The binder covered a surface of the target, a bacterial CENP-V/GFA domain-containing protein, where strands bearing aliphatic side chains lay beside a short helix and several loops rich in arginine, lysine and aromatic residues. The structures described here, and every judgement about binding drawn from them, came from computational prediction rather than measurement.

The target sequence was: MSESSIHGGCLCGAVTFEVEPPFKLMAHCHCSRCRKGTGTGHATNLAVDAGQLRWLSGEEAITRYELPTAKSFGKWFCSHCGCPVPRLRRGGKIMIVPAGSLDTAPPMSPTDHIFWGSRAPWGCASGGLPTHDEYPASW

The starting design, a 68-residue minibinder, was: QNFADLVKDVLKKHIGKKSLREYFDKFAAEYPEEVGDGLDAAFARMDFRLLEMDYQDENGDLDEAKLQ

Folding the sequences together gives this model.
Amino acid sequence: MSESSIHGGCLCGAVTFEVEPPFKLMAHCHCSRCRKGTGTGHATNLAVDAGQLRWLSGEEAITRYELPTAKSFGKWFCSHCGCPVPRLRRGGKIMIVPAGSLDTAPPMSPTDHIFWGSRAPWGCASGGLPTHDEYPASW
Amino acid sequence: QNFADLVKDVLKKHIGKKSLREYFDKFAAEYPEEVGDGLDAAFARMDFRLLEMDYQDENGDLDEAKLQ
């Protein structure tokens, strides 16, 4: 069975990368920093060893913001389109990969919601909302 | 000395304990400024766990050979 790399990139295509399994974890984080950093109810991230990620193009286009009031929290994004891209944790050994930046599904699913007590009241689907392949017919 | 080096040093010093909580408790006691409080402390615990995984065998036990 192949342990193929998983490709990813930003929205505009300037930043591209590949990630080799295995992933250390995959989780939904509801903390206030993740909500602000994504503009959504939670981040969905994978963690890998930094050596498992290889930039294929556009590493020079990455803007690396580090929150000065945090000991280790940052937002790395493509300077052209603003799309979040993988970022390094302090210590230089762990890469955090935004799940939405991957082109194909990783070989695992989220195992946990973390910081659940900090969740936005609107930020996690309860499973009670109607689903539509595109827009609702009434729109 | 970066955070990953400190984690490795604490694991080497206290090998023989088997739970993440015990090793991180030692780390937090020895390096409280690296851990901080609030969200910083919570992220430090996560970072510690992720780094610790590099020194574990397939059963989840610390592997002394990897700590050398």

Most of the initial contacts came from the binder's third helix, with a few more from its N-terminus and the loop preceding that helix. Each step made substitutions in the best design so far, called the template, and was compared with it.

The first step was L51N, in the third helix, where the binder's Leu51 packed against the target's Lys93 and Ile94. Predicted affinity was far lower. The variant could not be placed on the target with confidence, suggesting that a small polar amide was a poor replacement for this hydrophobic contact.

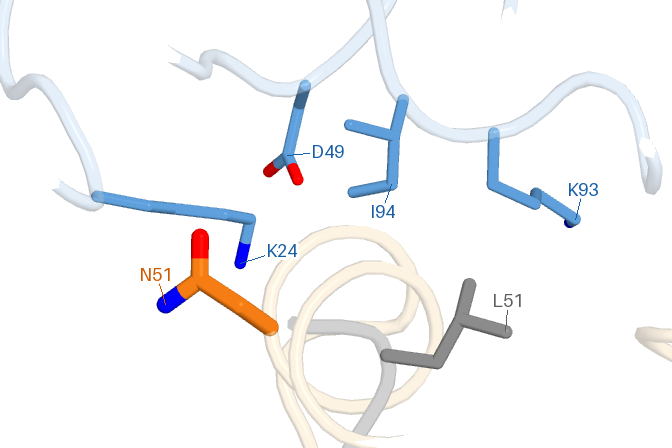
L51N, with the variant laid onto the earlier pose, showing the old side chain in gray, the new one in orange and target Lys24, Asp49, Lys93 and Ile94 in blue. Dashes in these pictures mark polar contacts in a single prediction; the text follows the consensus of the predictions, so the two can differ.

F43D replaced a phenylalanine in the same helix that rested on the target's Cys31, Phe73 and Phe115. The modelled interface improved, and this variant became the template. Asp43 formed a salt bridge with target Arg33, while binder residues 42, 45 and 46 gained contacts with target Tyr135, Trp139 and Leu25, respectively. Charge pairing and a better-seated helix probably outweighed the lost aromatic packing.

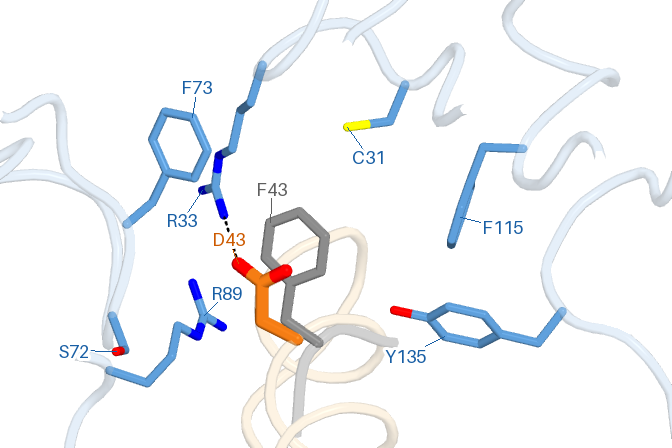
F43D among target Cys31, Arg33, Phe73, Arg89, Phe115 and Tyr135.

Next came A42S+R45Y. The binder's Ala42 touched target Phe115 and Tyr135, hydrogen bonding to the latter through its backbone, and Arg45 lay against Tyr135 and bonded to the backbone of target Trp139. Predicted affinity was much lower. The binder shifted, Ser42 kept only Phe115, Tyr45 found no stable partner, and binder Met46 left Tyr135 and Trp139. Disruption of this aromatic patch was the likely cause, though either substitution could have been responsible.

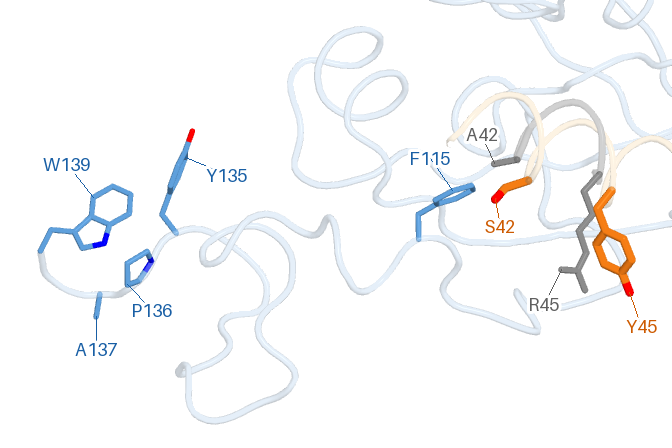
A42S+R45Y beside target Phe115, Tyr135 and Trp139.

A4E+L50Q altered the binder's Ala4, which touched target Gly91 and Lys93 from the first helix, and Leu50, which packed against target Lys24, Leu25, Ala47 and Ile94. The modelled interface deteriorated. Although Glu4 paired with Lys93, Gln50 retained only Ile94, and the bridge from binder Asp43 to target Arg33 disappeared. A polar amide plausibly suited these largely nonpolar strands poorly, but its effect was not isolated.

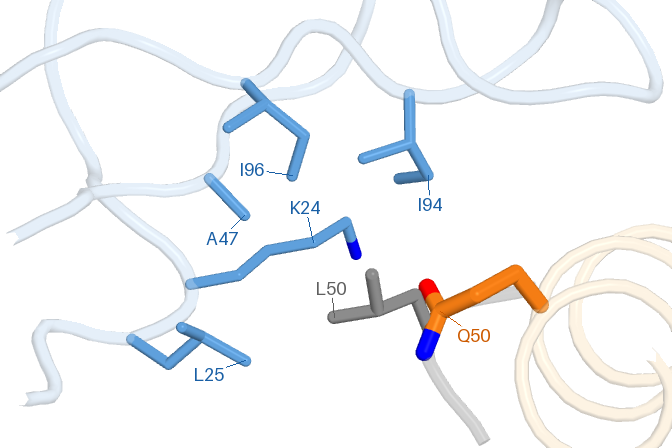
L50Q against target Lys24, Leu25, Ala47, Ile94 and Ile96.

With L51E, the binder's leucine on target Lys93 and Ile94 was exchanged for an acid. Predicted affinity was again far lower. Glu51 made a salt bridge with Lys93 but lost Ile94. Taken with the asparagine variant, this implied that the position needed hydrophobic character, for which an ion pair did not compensate.

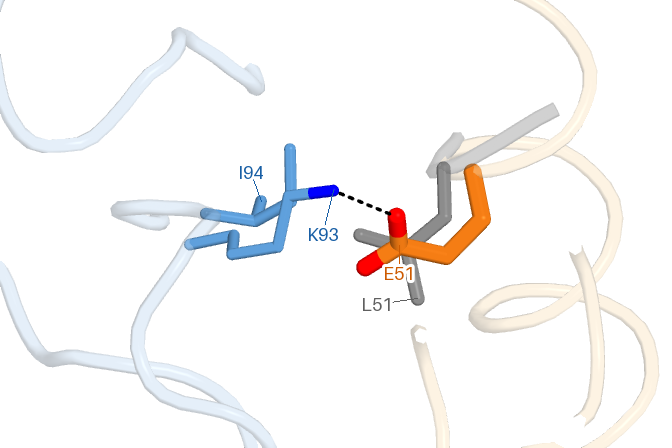
L51E next to target Lys93 and Ile94.

L39A shortened a leucine near the start of the third helix that leaned on target Arg33. Predicted affinity was essentially unchanged, and the template was retained. Alanine still reached Arg33, so the larger side chain apparently added little.

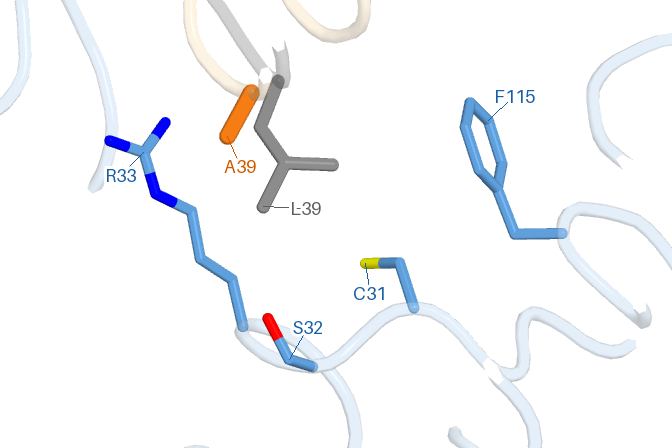
L39A near target Cys31, Ser32, Arg33 and Phe115.

In the binder's second helix, R21V removed an arginine that hydrogen bonded to the backbone of target Ala137. The modelled interface neither improved nor deteriorated, and the substitution was not kept. Val21 had no lasting contact with the target, suggesting that this peripheral bond was dispensable.

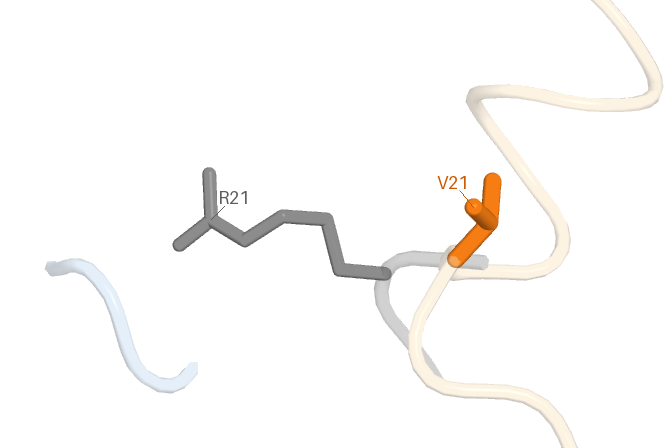
R21V, with the old binder laid onto the new pose and no target residue close enough to be drawn.

F3Y+E33K changed the binder's Phe3, which lay against target Arg90, and Glu33, a loop residue whose backbone bonded to target Lys71. Predicted affinity stayed about the same, leaving the template in place. Both contacts persisted, presumably because tyrosine preserved the ring and a backbone bond could tolerate a reversal of side-chain charge.

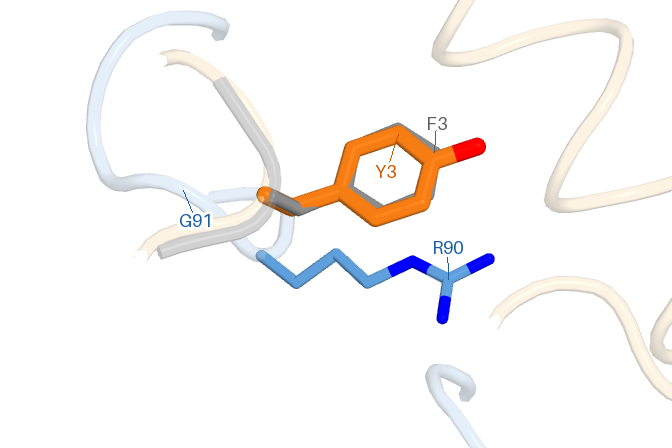
F3Y beside target Arg90 and Gly91.

The following step, E34D+R45M, combined a binder loop residue whose backbone bonded to target Arg90 with the arginine contacting target Tyr135 and Trp139. Predicted affinity was higher, and both substitutions were carried forward. Asp34 kept the backbone bond, and Met45 packed on Tyr135 without bonding to Trp139, while binder Leu50 lost its bond to target Lys24 and binder Leu51 its contact with target Ile94. These contacts did not explain the gain. Removing a positive charge near a basic surface may have helped, but neither substitution was tested alone.

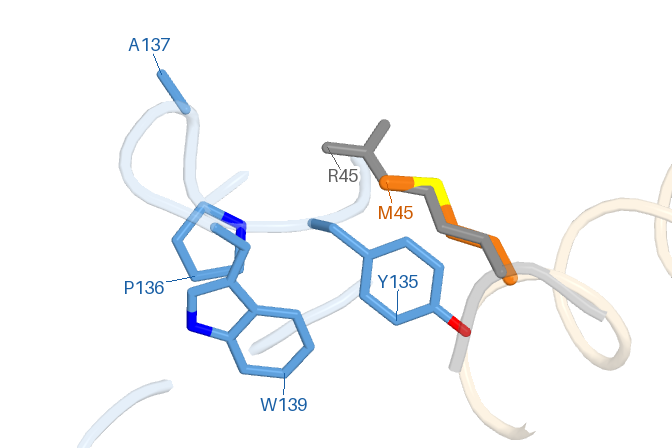
R45M alongside target Tyr135, Pro136, Ala137 and Trp139.

L39P+A42P put two prolines into the third helix, where Leu39 touched target Arg33 and Ala42 met target Phe115 and Tyr135. The modelled interface deteriorated. Those contacts all survived, so the cost may have lain in the helix itself, since proline cannot donate a backbone hydrogen bond.

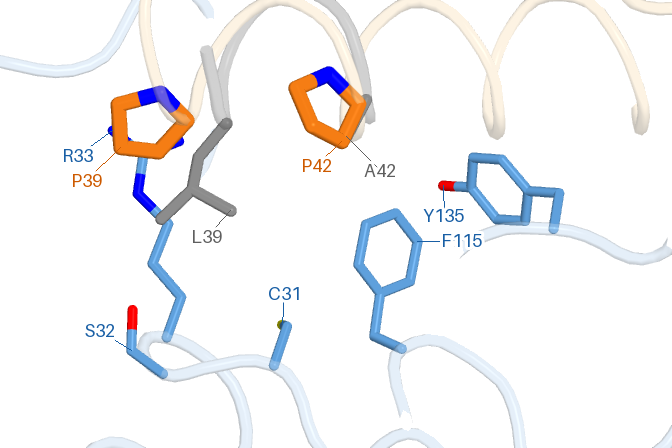
L39P+A42P near target Arg33, Phe115 and Tyr135.

Toward the other end of that helix, D54Y replaced an aspartate that formed a salt bridge with target Lys24 but also sat close to the like charge of target Asp49. This gave a higher predicted affinity and a new template. Tyr54 packed against target Asp49, Lys93 and Ile94. Binder Leu50 moved from target Lys24 and Leu25 to Arg89 and Ile96, and binder Leu20 gained a backbone bond with target Trp139. Relief of charge repulsion, together with the ring's broad packing surface, probably outweighed the lost bridge.

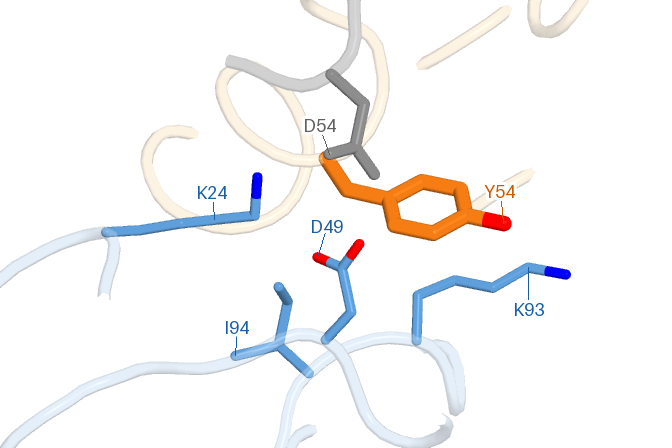
D54Y among target Lys24, Asp49, Lys93 and Ile94.

G36N added a side chain to a binder loop glycine that only grazed target Lys71. Predicted affinity was lower, even though Asn36 now packed against that lysine. The loop may have depended on glycine's conformational freedom.

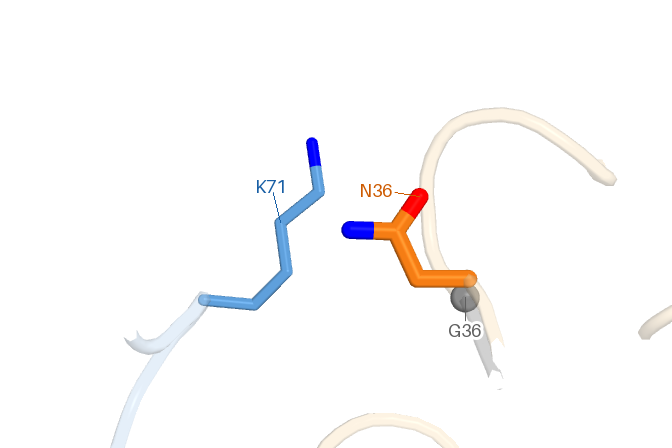
G36N beside target Lys71.

D40E lengthened a third-helix aspartate that paired with target Arg33, packed against target Ala70 and Lys71, and bonded to the Lys71 backbone. The modelled interface deteriorated. Glutamate made the same contacts, so they offered no explanation, although a longer, more flexible side chain may have held them less favorably.

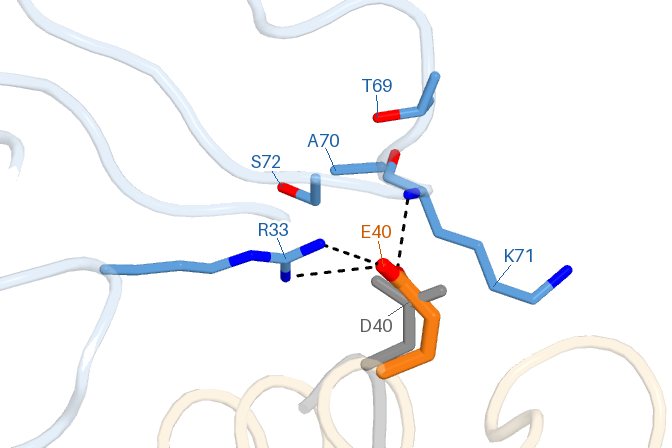
D40E with target Arg33, Ala70 and Lys71.

In S19T+D47E, the binder's Ser19 was a loop residue just brushing target Trp139, whereas Asp47 bridged target Arg89 and Arg90 from the third helix. The pair had a lower predicted affinity. Thr19 made no consistent contact, and Glu47 kept Arg89 but traded Arg90 for a bond to the backbone of target Gly91. Binder Asp43 also switched from target Arg33 to Arg89. The longer acid may have upset this charge network, though the threonine could have contributed.

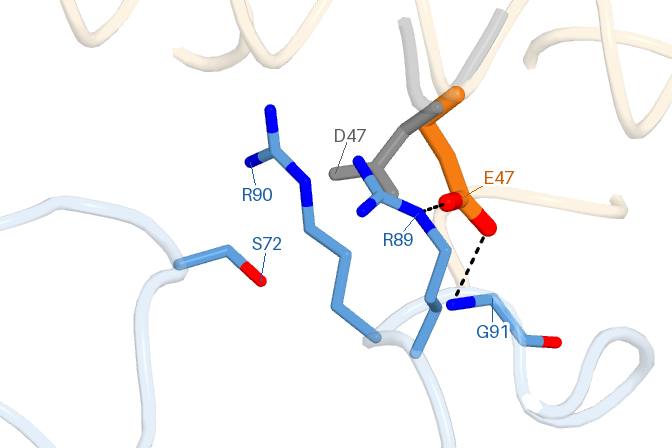
D47E near target Ser72, Arg89, Arg90 and Gly91.

D40N+A44E neutralized the binder aspartate held by target Arg33, Ala70 and Lys71, and placed an acid at binder Ala44, which scarcely reached target Arg90. The modelled interface deteriorated sharply. Asn40 was left with hydrogen bonds to Arg33 and the backbone of target Thr69, while Glu44 gained a salt bridge with Arg90. Alongside D40E, this suggested that both length and charge mattered at position 40, although Glu44 may have shared the blame.

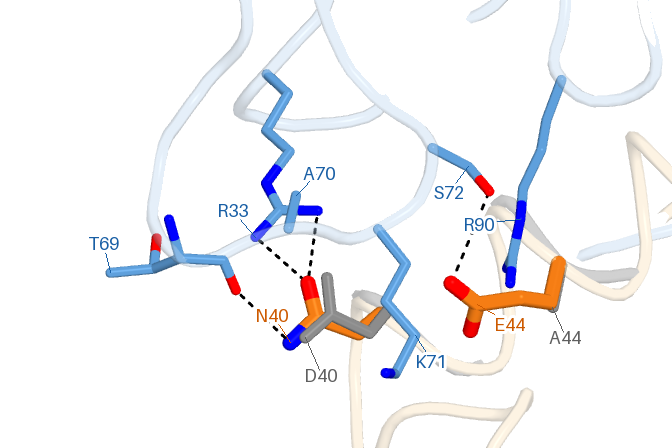
D40N+A44E with target Arg33, Thr69, Ala70, Lys71 and Arg90.

F3P removed the first-helix aromatic ring that lay against target Arg90. Predicted affinity was far lower. Pro3 still touched Arg90 and also reached target Gly91, but it lacked the flat face that phenylalanine and tyrosine could offer an arginine, and it may have altered the start of the helix.

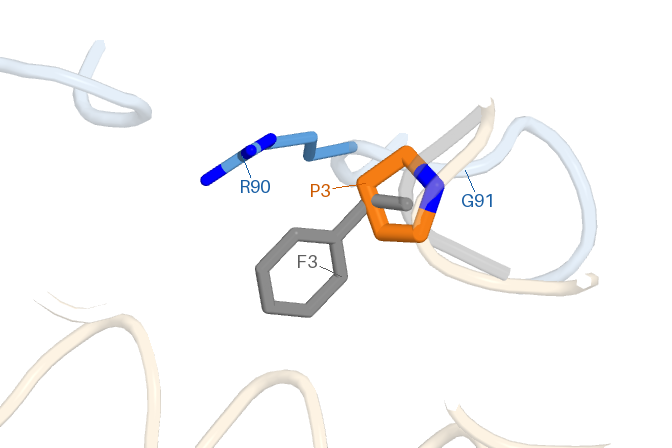
F3P beside target Arg90 and Gly91.

The best design overall therefore carried E34D+F43D+R45M+D54Y. Its interface was modelled with confidence, and its predicted affinity was far higher than that of the starting design.

Its sequence was: QNFADLVKDVLKKHIGKKSLREYFDKFAAEYPEDVGDGLDAADAMMDFRLLEMYYQDENGDLDEAKLQ

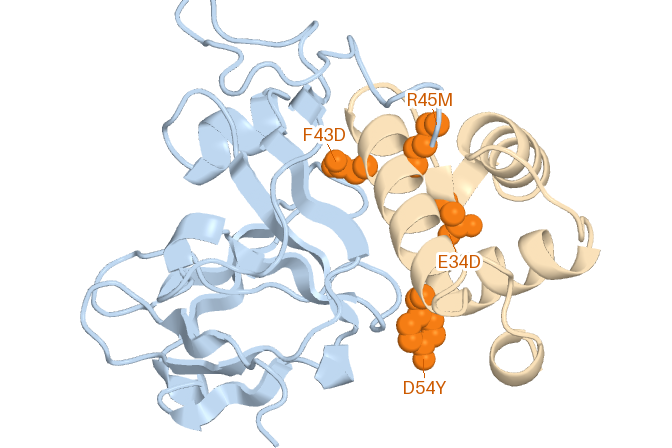
The final complex, with the target in pale blue, the binder in pale orange and the side chains that differ from the start as orange spheres.

Overall, the predictions favored a helix presenting short acids to the target's arginines, with aspartates at binder positions 40 and 43 for Arg33 and at 47 for Arg89 and Arg90. Over the target's strands they favored leucines at binder positions 50 and 51, near Ile94, Ile96 and Lys93, and tyrosine rather than an acid at 54, beside Asp49. The best design also met the target's Phe115, Tyr135 and Trp139 with nonpolar Ala42, Met45 and Met46, and kept an aromatic ring at position 3 and glycine at 36. Binder positions 21, 33 and 39 tolerated some change. The predictions disfavored polar replacements for the two leucines, longer acids at 40 or 47, loss of charge at 40, and prolines in the contacting helices, although several of these were seen only in paired substitutions.